# Designing a nanobody against a Mytilus stanniocalcin-like protein

The target was a stanniocalcin-like protein from the mussel Mytilus, possibly just one domain of it. The binding site was largely helical and rich in aromatic side chains, with polar and charged residues among them.

Target: MTPLRYNMQDVRSECTDWAHNGTCDFYDCFEQRFPCGSSGYALGYGGKYCRKFQQPQFRSLFNAAGQVFLDKMSKCEMDAVLPFYEQQSITCSAEYDMVFKHQEDCYIQSGYCDVVLE

Starting nanobody: QVQLVESGGGLVQPGGSLRLSCAASRSISGTLFVGWYRQAPGKERESVASHGLGDMIFYADSVKGRFTISRDNAKNTVYLQMNSLKPEDTAVYYCTTHRAGRREKSWGQGTQVTVSS

Structure prediction before any mutation:
């Protein structure tokens, strides 16, 4: 059972802008508002993979269309958890479950059909 | 289009283990996402585990620490190792894939797992 967390800071427009722009710093804002810790979604998952998708070593495995796909994936996942950031309380597992259930839709919305893998 | 065949299901006592296999009819190296779902009688199908891009692995909260998803591209097979099984794990388990260039995902026919004394 995952305990409730109440907000520790107000919603900041800078942080919502980061989510809309696909900027990984959104996850630091999320953690500051809802300190779920290293086992929570923002630090343990969302932020981790957002930053992995920005690493030059990882991006170089993809062509131009694939790199656009990576950016769209990051934004799609932030859009999925942004409503939790805007609430007054959350459970620290709910964001993970939402992204888990939504990730296939994000693959589709982000244009994986144009990605070349071999 | 890829055909998926699940196997490894069966009847097991609580606390036991099973390893599910999902054999693919074509190479899975072009697959961006593989996943396991389950459906118990009278319930909606739910996601159990997935292995996605960048080795992004998800587990449902109810199975974390007990189940492990893996894939063997050389054998075109996806696995679900299920340990410490509980009666609430009883369901038909399905594997699925999302291949690059395909809009719809592929599903197997399912394999029954029953956890009961």

Residues are numbered sequentially along each chain, without an antibody numbering scheme. All structures and effects came from comparing computed models, and none was measured. Each design was judged against the parent sequence, the best one up to that point.

## 1. M56->V

In the binder's CDR2, M56 lay against target Y45, Y49 and F53. M56->V gave a large predicted loss. No reliable pose emerged, perhaps because short, branched valine could not reach across these rings as flexible methionine did.

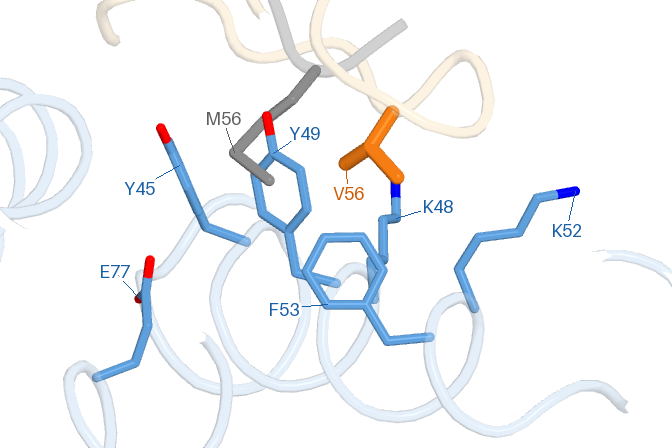
M56->V near target Y45, Y49 and F53, with the old side chain gray, the new one orange and target residues blue. Dashes in these pictures mark polar contacts in a single prediction; the description keeps to bonds found in a majority of the models.

## 2. M56->P and R103->K

This design replaced the same methionine and CDR3's R103, which only grazed target I108, Y112 and C113. Predicted affinity fell sharply, and the binder's placement became uncertain. Proline, like valine, lacks methionine's reach, although the lysine may also have contributed.

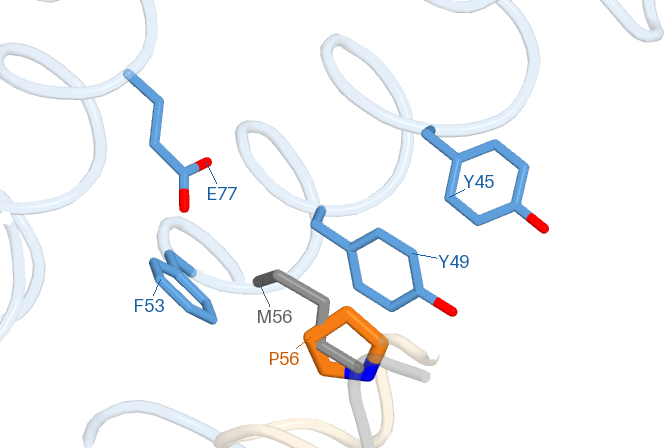
M56->P near target Y45, Y49 and F53.

## 3. T31->R

T31, in CDR1, had no steady contact with the target. T31->R was predicted to stabilize the complex and entered the parent sequence. R31 formed a backbone-mediated hydrogen bond with target Y112, while binder K105 stopped packing against target E104. The new bond may have anchored CDR1.

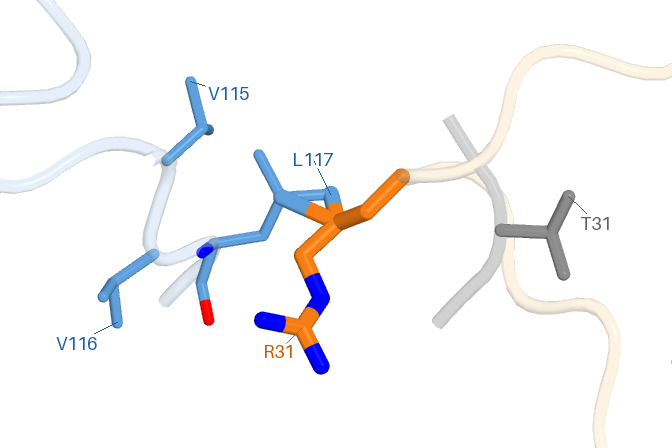
T31->R near target V115, V116 and L117, with the old binder overlaid on the new pose.

## 4. L32->W

Binder L32 rested on target Y112 and shared a backbone hydrogen bond with it. L32->W was far inferior by the score. The model found no dependable pose, suggesting that the indole was too bulky here.

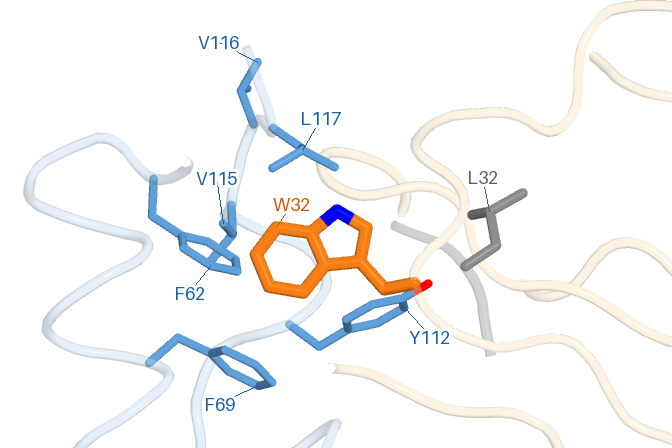
L32->W near target Y112, V115 and L117.

## 5. F33->L and G54->W

F33 in CDR1 touched target Q103, and G54 in CDR2 made a backbone hydrogen bond to target K52. The pair produced a large predicted loss, with no trustworthy pose. Losing an aromatic ring or crowding the glycine position could each have been responsible.

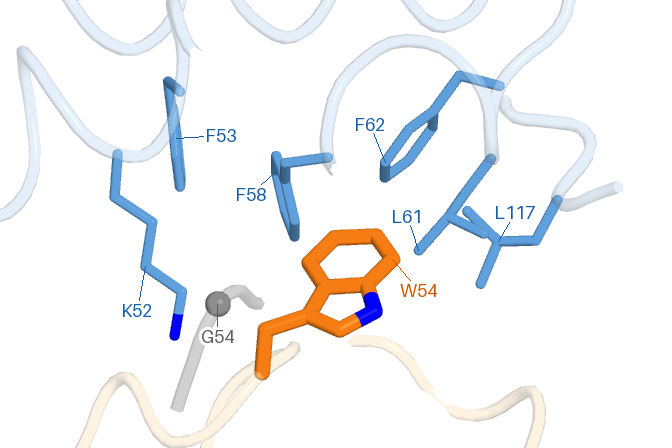
G54->W near target K52, F53 and F58, with the variant overlaid on the earlier pose.

## 6. S50->G and D55->E

In CDR2, S50 hydrogen-bonded to target Q103, and D55 had a backbone hydrogen bond with target Y49. These substitutions were predicted to destabilize the complex greatly, leaving its geometry unresolved. Glycine removed a bonding hydroxyl, a plausible cost, but the longer acid was not tested separately.

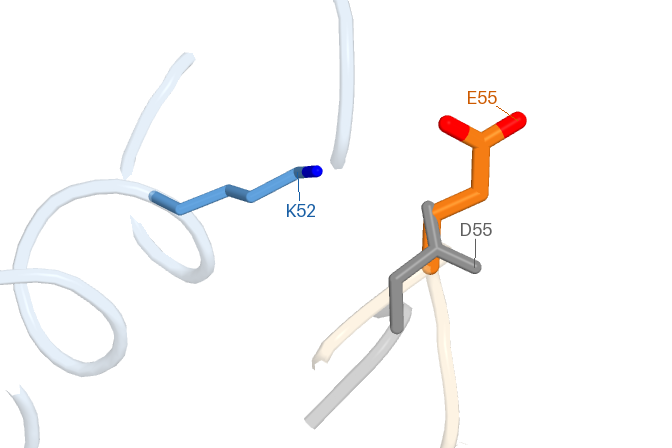
D55->E near target K52.

## 7. G101->R

CDR3's G101 just brushed target Y112 and C113. With G101->R, predicted affinity rose, and the parent sequence kept the arginine. R101 itself made no steady contact, so any benefit seemed indirect. Binder R31 now packed against target L61 and F62, and binder F33 against target Y112, although binder L32 lost its hydrogen bond.

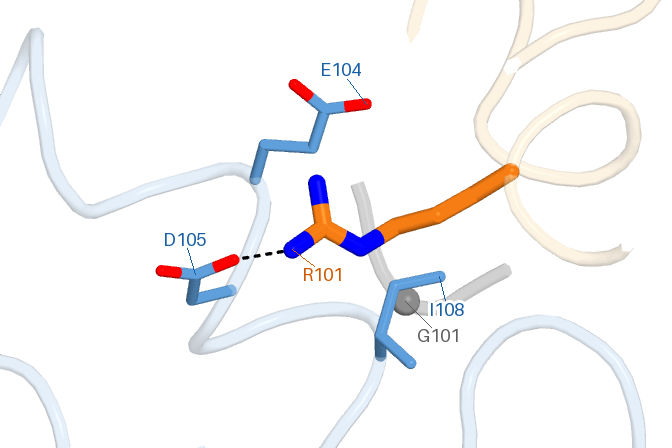
G101->R near target E104, D105 and I108, with the old binder overlaid on the new pose.

## 8. F58->Y

The binder's F58, in CDR2, nestled against target Y96, V99, F100 and Q103. F58->Y brought a large predicted loss. Tyrosine retained only Y96 and F100. Binder F33 and S50 also lost their contacts with target Q103, and binder Y59 its hydrogen bond to target Y96. The added hydroxyl probably did not fit and displaced its neighbours.

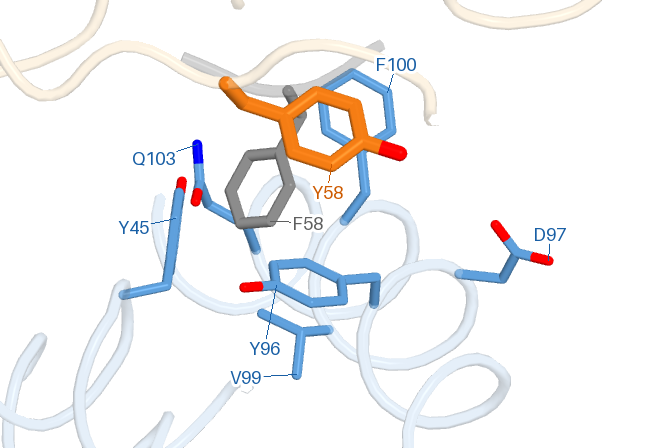
F58->Y near target Y96, V99, F100 and Q103.

## 9. F33->H

Binder F33 now touched target Q103, Y107 and Y112, with a backbone hydrogen bond to the last. Predicted affinity dropped steeply with F33->H, and no convincing pose remained. The smaller, more polar ring likely suited this tyrosine-lined surface poorly.

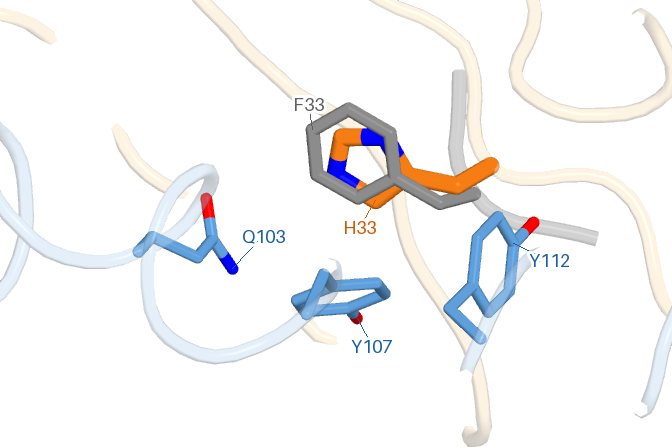
F33->H near target Q103, Y107 and Y112.

## 10. F58->W

This substitution enlarged the binder ring lying against target Y96, V99, F100 and Q103. The design was much inferior by the score and could not be placed reliably. Together with the tyrosine result, this suggested little room for anything larger than phenylalanine.

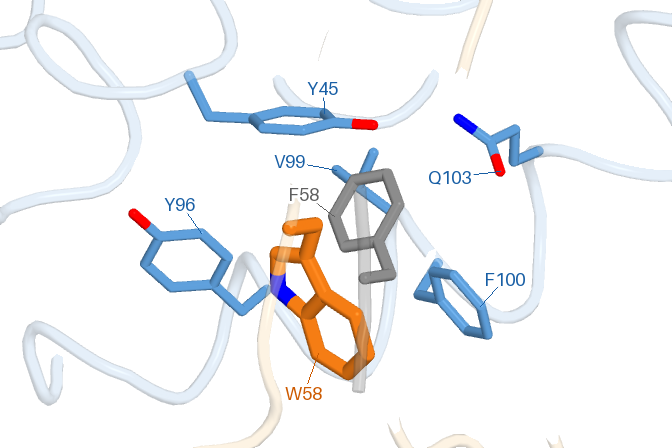
F58->W near target Y96, V99, F100 and Q103.

## 11. R31->F and D55->Y

Binder R31 lay along target L61 and F62 and had a backbone hydrogen bond with target Y112, while binder D55 had one with target Y49. The outcome was a large predicted loss. F31 contacted target F62, G66, F69 and V115 but lost the hydrogen bond, whereas Y55 kept its own. Binder F33 and L53 even gained packing, so the contacts did not explain a loss this large.

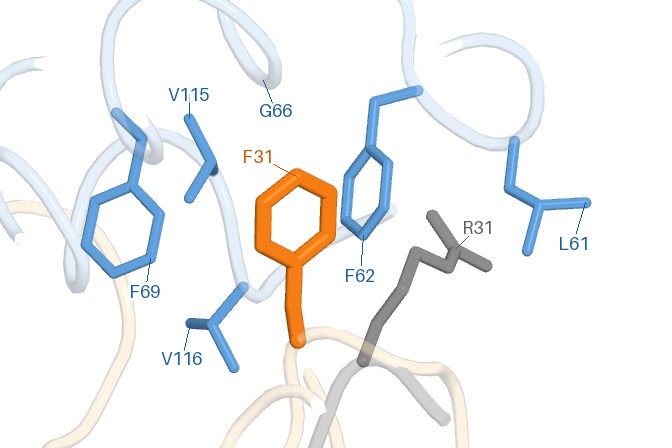
R31->F near target L61, F62, F69 and V115.

## 12. R31->Y and F58->M

Here the binder exchanged R31, which touched target L61, F62 and Y112, and F58, which met target Y96, V99, F100 and Q103. The pair gave a predicted gain, and both joined the parent sequence. Y31 kept the L61 and F62 packing without the hydrogen bond. M58 contacted target Y41, Y45, Y96 and F100, and binder L53 picked up target L70. Flexible methionine may have fitted between the rings, but neither substitution was isolated.

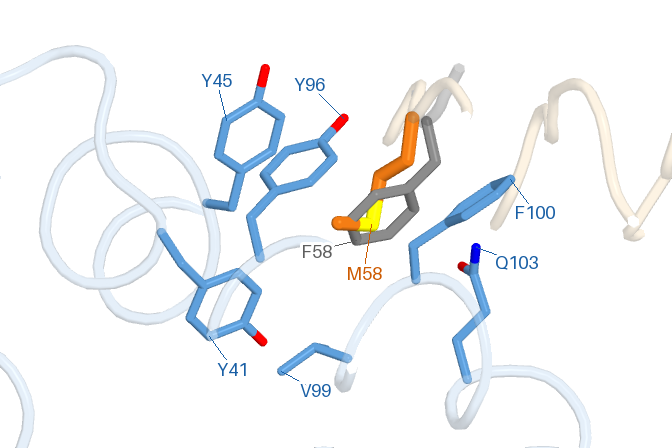
F58->M near target Y41, Y45, Y96 and F100.

## 13. M58->F and A100->S

Binder M58 sat among target Y41, Y45, Y96 and F100, and CDR3's A100 touched target L117. Predicted affinity fell. The restored phenylalanine regained target V99 and Q103 but lost Y41, S100 made no steady contact, and binder H98 stopped packing on target E104. Either the stiffer ring or a polar serine beside leucine could have caused the decline.

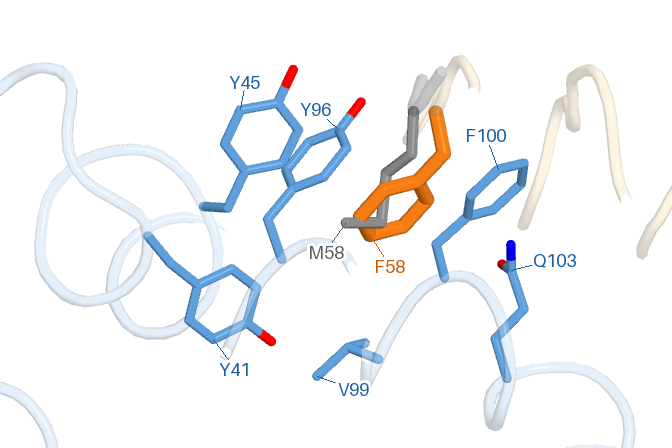
M58->F near target Y41, Y45, V99 and Q103.

## 14. Y31->R and H98->F

Binder Y31 rested on target L61 and F62, and CDR3's H98 on target E104, I108 and C113. This design was superior by the score and became the parent sequence. R31 recovered the hydrogen bond with target Y112, and F98 added target Y107 and Y112 to histidine's contacts. Binder L53 traded target L70 for Y112, binder R103 met target I108, and binder R101 bonded backbone to backbone with target C113. A nonpolar ring plausibly suited this patch, though the arginine may have shared the credit.

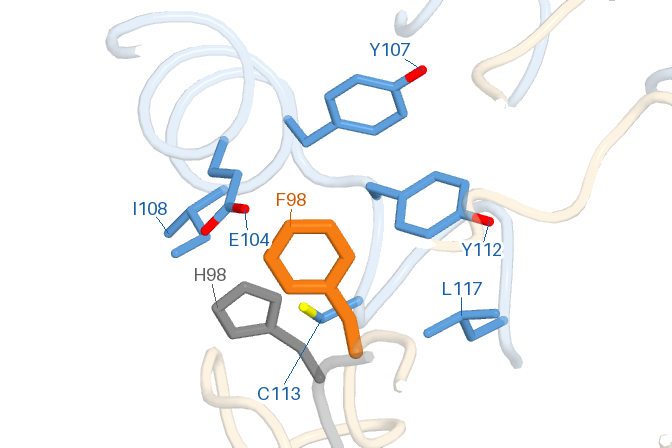
H98->F near target E104, Y107, I108, Y112 and C113.

## 15. L32->F and G54->V

Binder L32 now only skimmed target Y112 and L117, while binder G54 kept its backbone hydrogen bond to target K52. The pair was predicted to destabilize the complex. F32 packed on target L117, and V54 on the target's F58, without the K52 bond. Binder D55 and M56 gained contacts, but binder R31 lost its packing on target L61 and F62, and binder L53 its packing on target Y107. The added bulk may have shifted both loops.

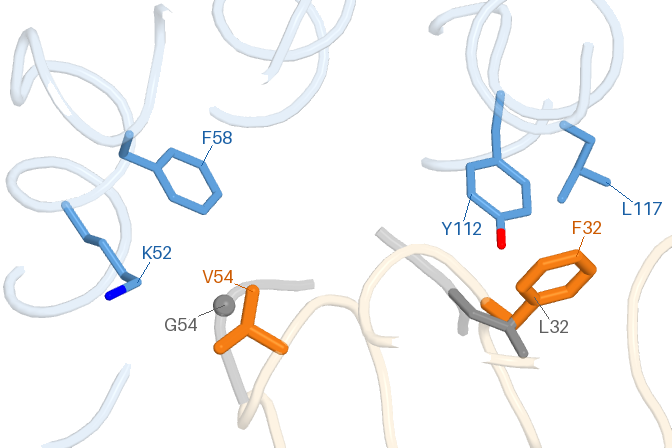
L32->F and G54->V near target K52, F58, Y112 and L117.

## 16. I57->M and R101->S

CDR2's I57 lightly touched target Y45 and Y96. Binder R101 had its backbone bond to target C113 and a salt bridge to target E118. Predicted affinity was essentially unchanged, and the parent sequence stood. M57 remained peripheral, and S101 kept the backbone bond without the salt bridge, suggesting that this charge pair contributed little.

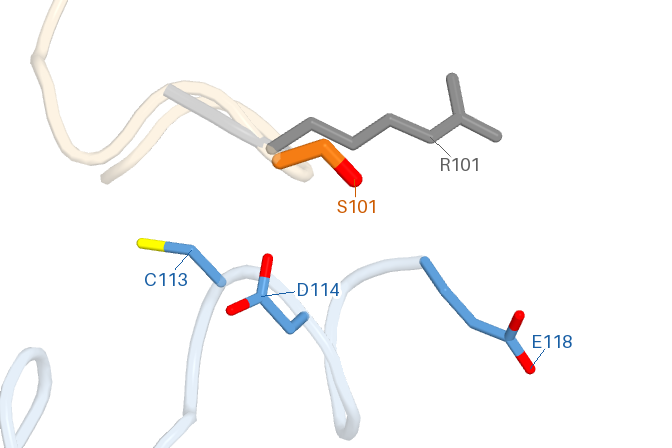
R101->S near target C113, D114 and E118.

## What this target wants from a binder

Design 14 was the best overall, carrying T31->R, F58->M, H98->F and G101->R. It showed a large predicted gain over the start and a confidently modelled interface.

Final nanobody: QVQLVESGGGLVQPGGSLRLSCAASRSISGRLFVGWYRQAPGKERESVASHGLGDMIMYADSVKGRFTISRDNAKNTVYLQMNSLKPEDTAVYYCTTFRARRREKSWGQGTQVTVSS

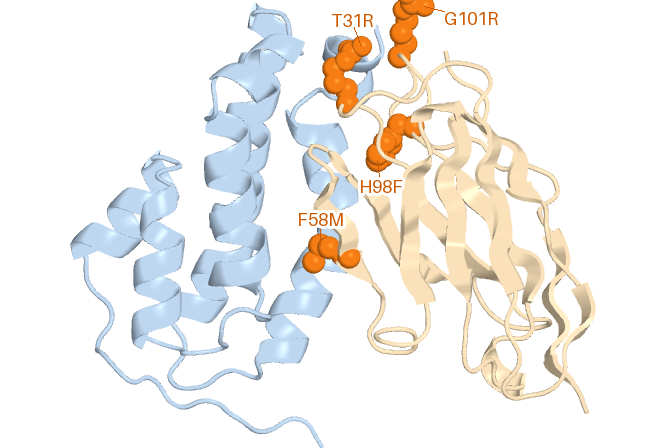
The final complex, with the target pale blue, the binder pale orange and side chains that differ from the start as orange spheres.

The predictions favored well-fitted nonpolar side chains against the target's aromatic helices. Binder F33, L53 and F98 gathered around target Y107 and Y112. Flexible M56 covered target Y45 and Y49, and M58 reached target Y41, Y45, Y96 and F100. At binder position 31, arginine combined packing on target L61 and F62 with a backbone hydrogen bond to target Y112.

Polar contacts completed the modelled interface: binder S50 with target Q103, binder Y37 and K105 with target E104, and backbone hydrogen bonds from CDR2 and binder position 101. The charge at 101 appeared dispensable in the final setting.

The predictions argued against valine at binder position 56, histidine at 33, tryptophan at 32, and tyrosine or tryptophan at 58. Less certainly, since the evidence came from paired substitutions, they favored keeping the binder's S50, G54, D55 and A100.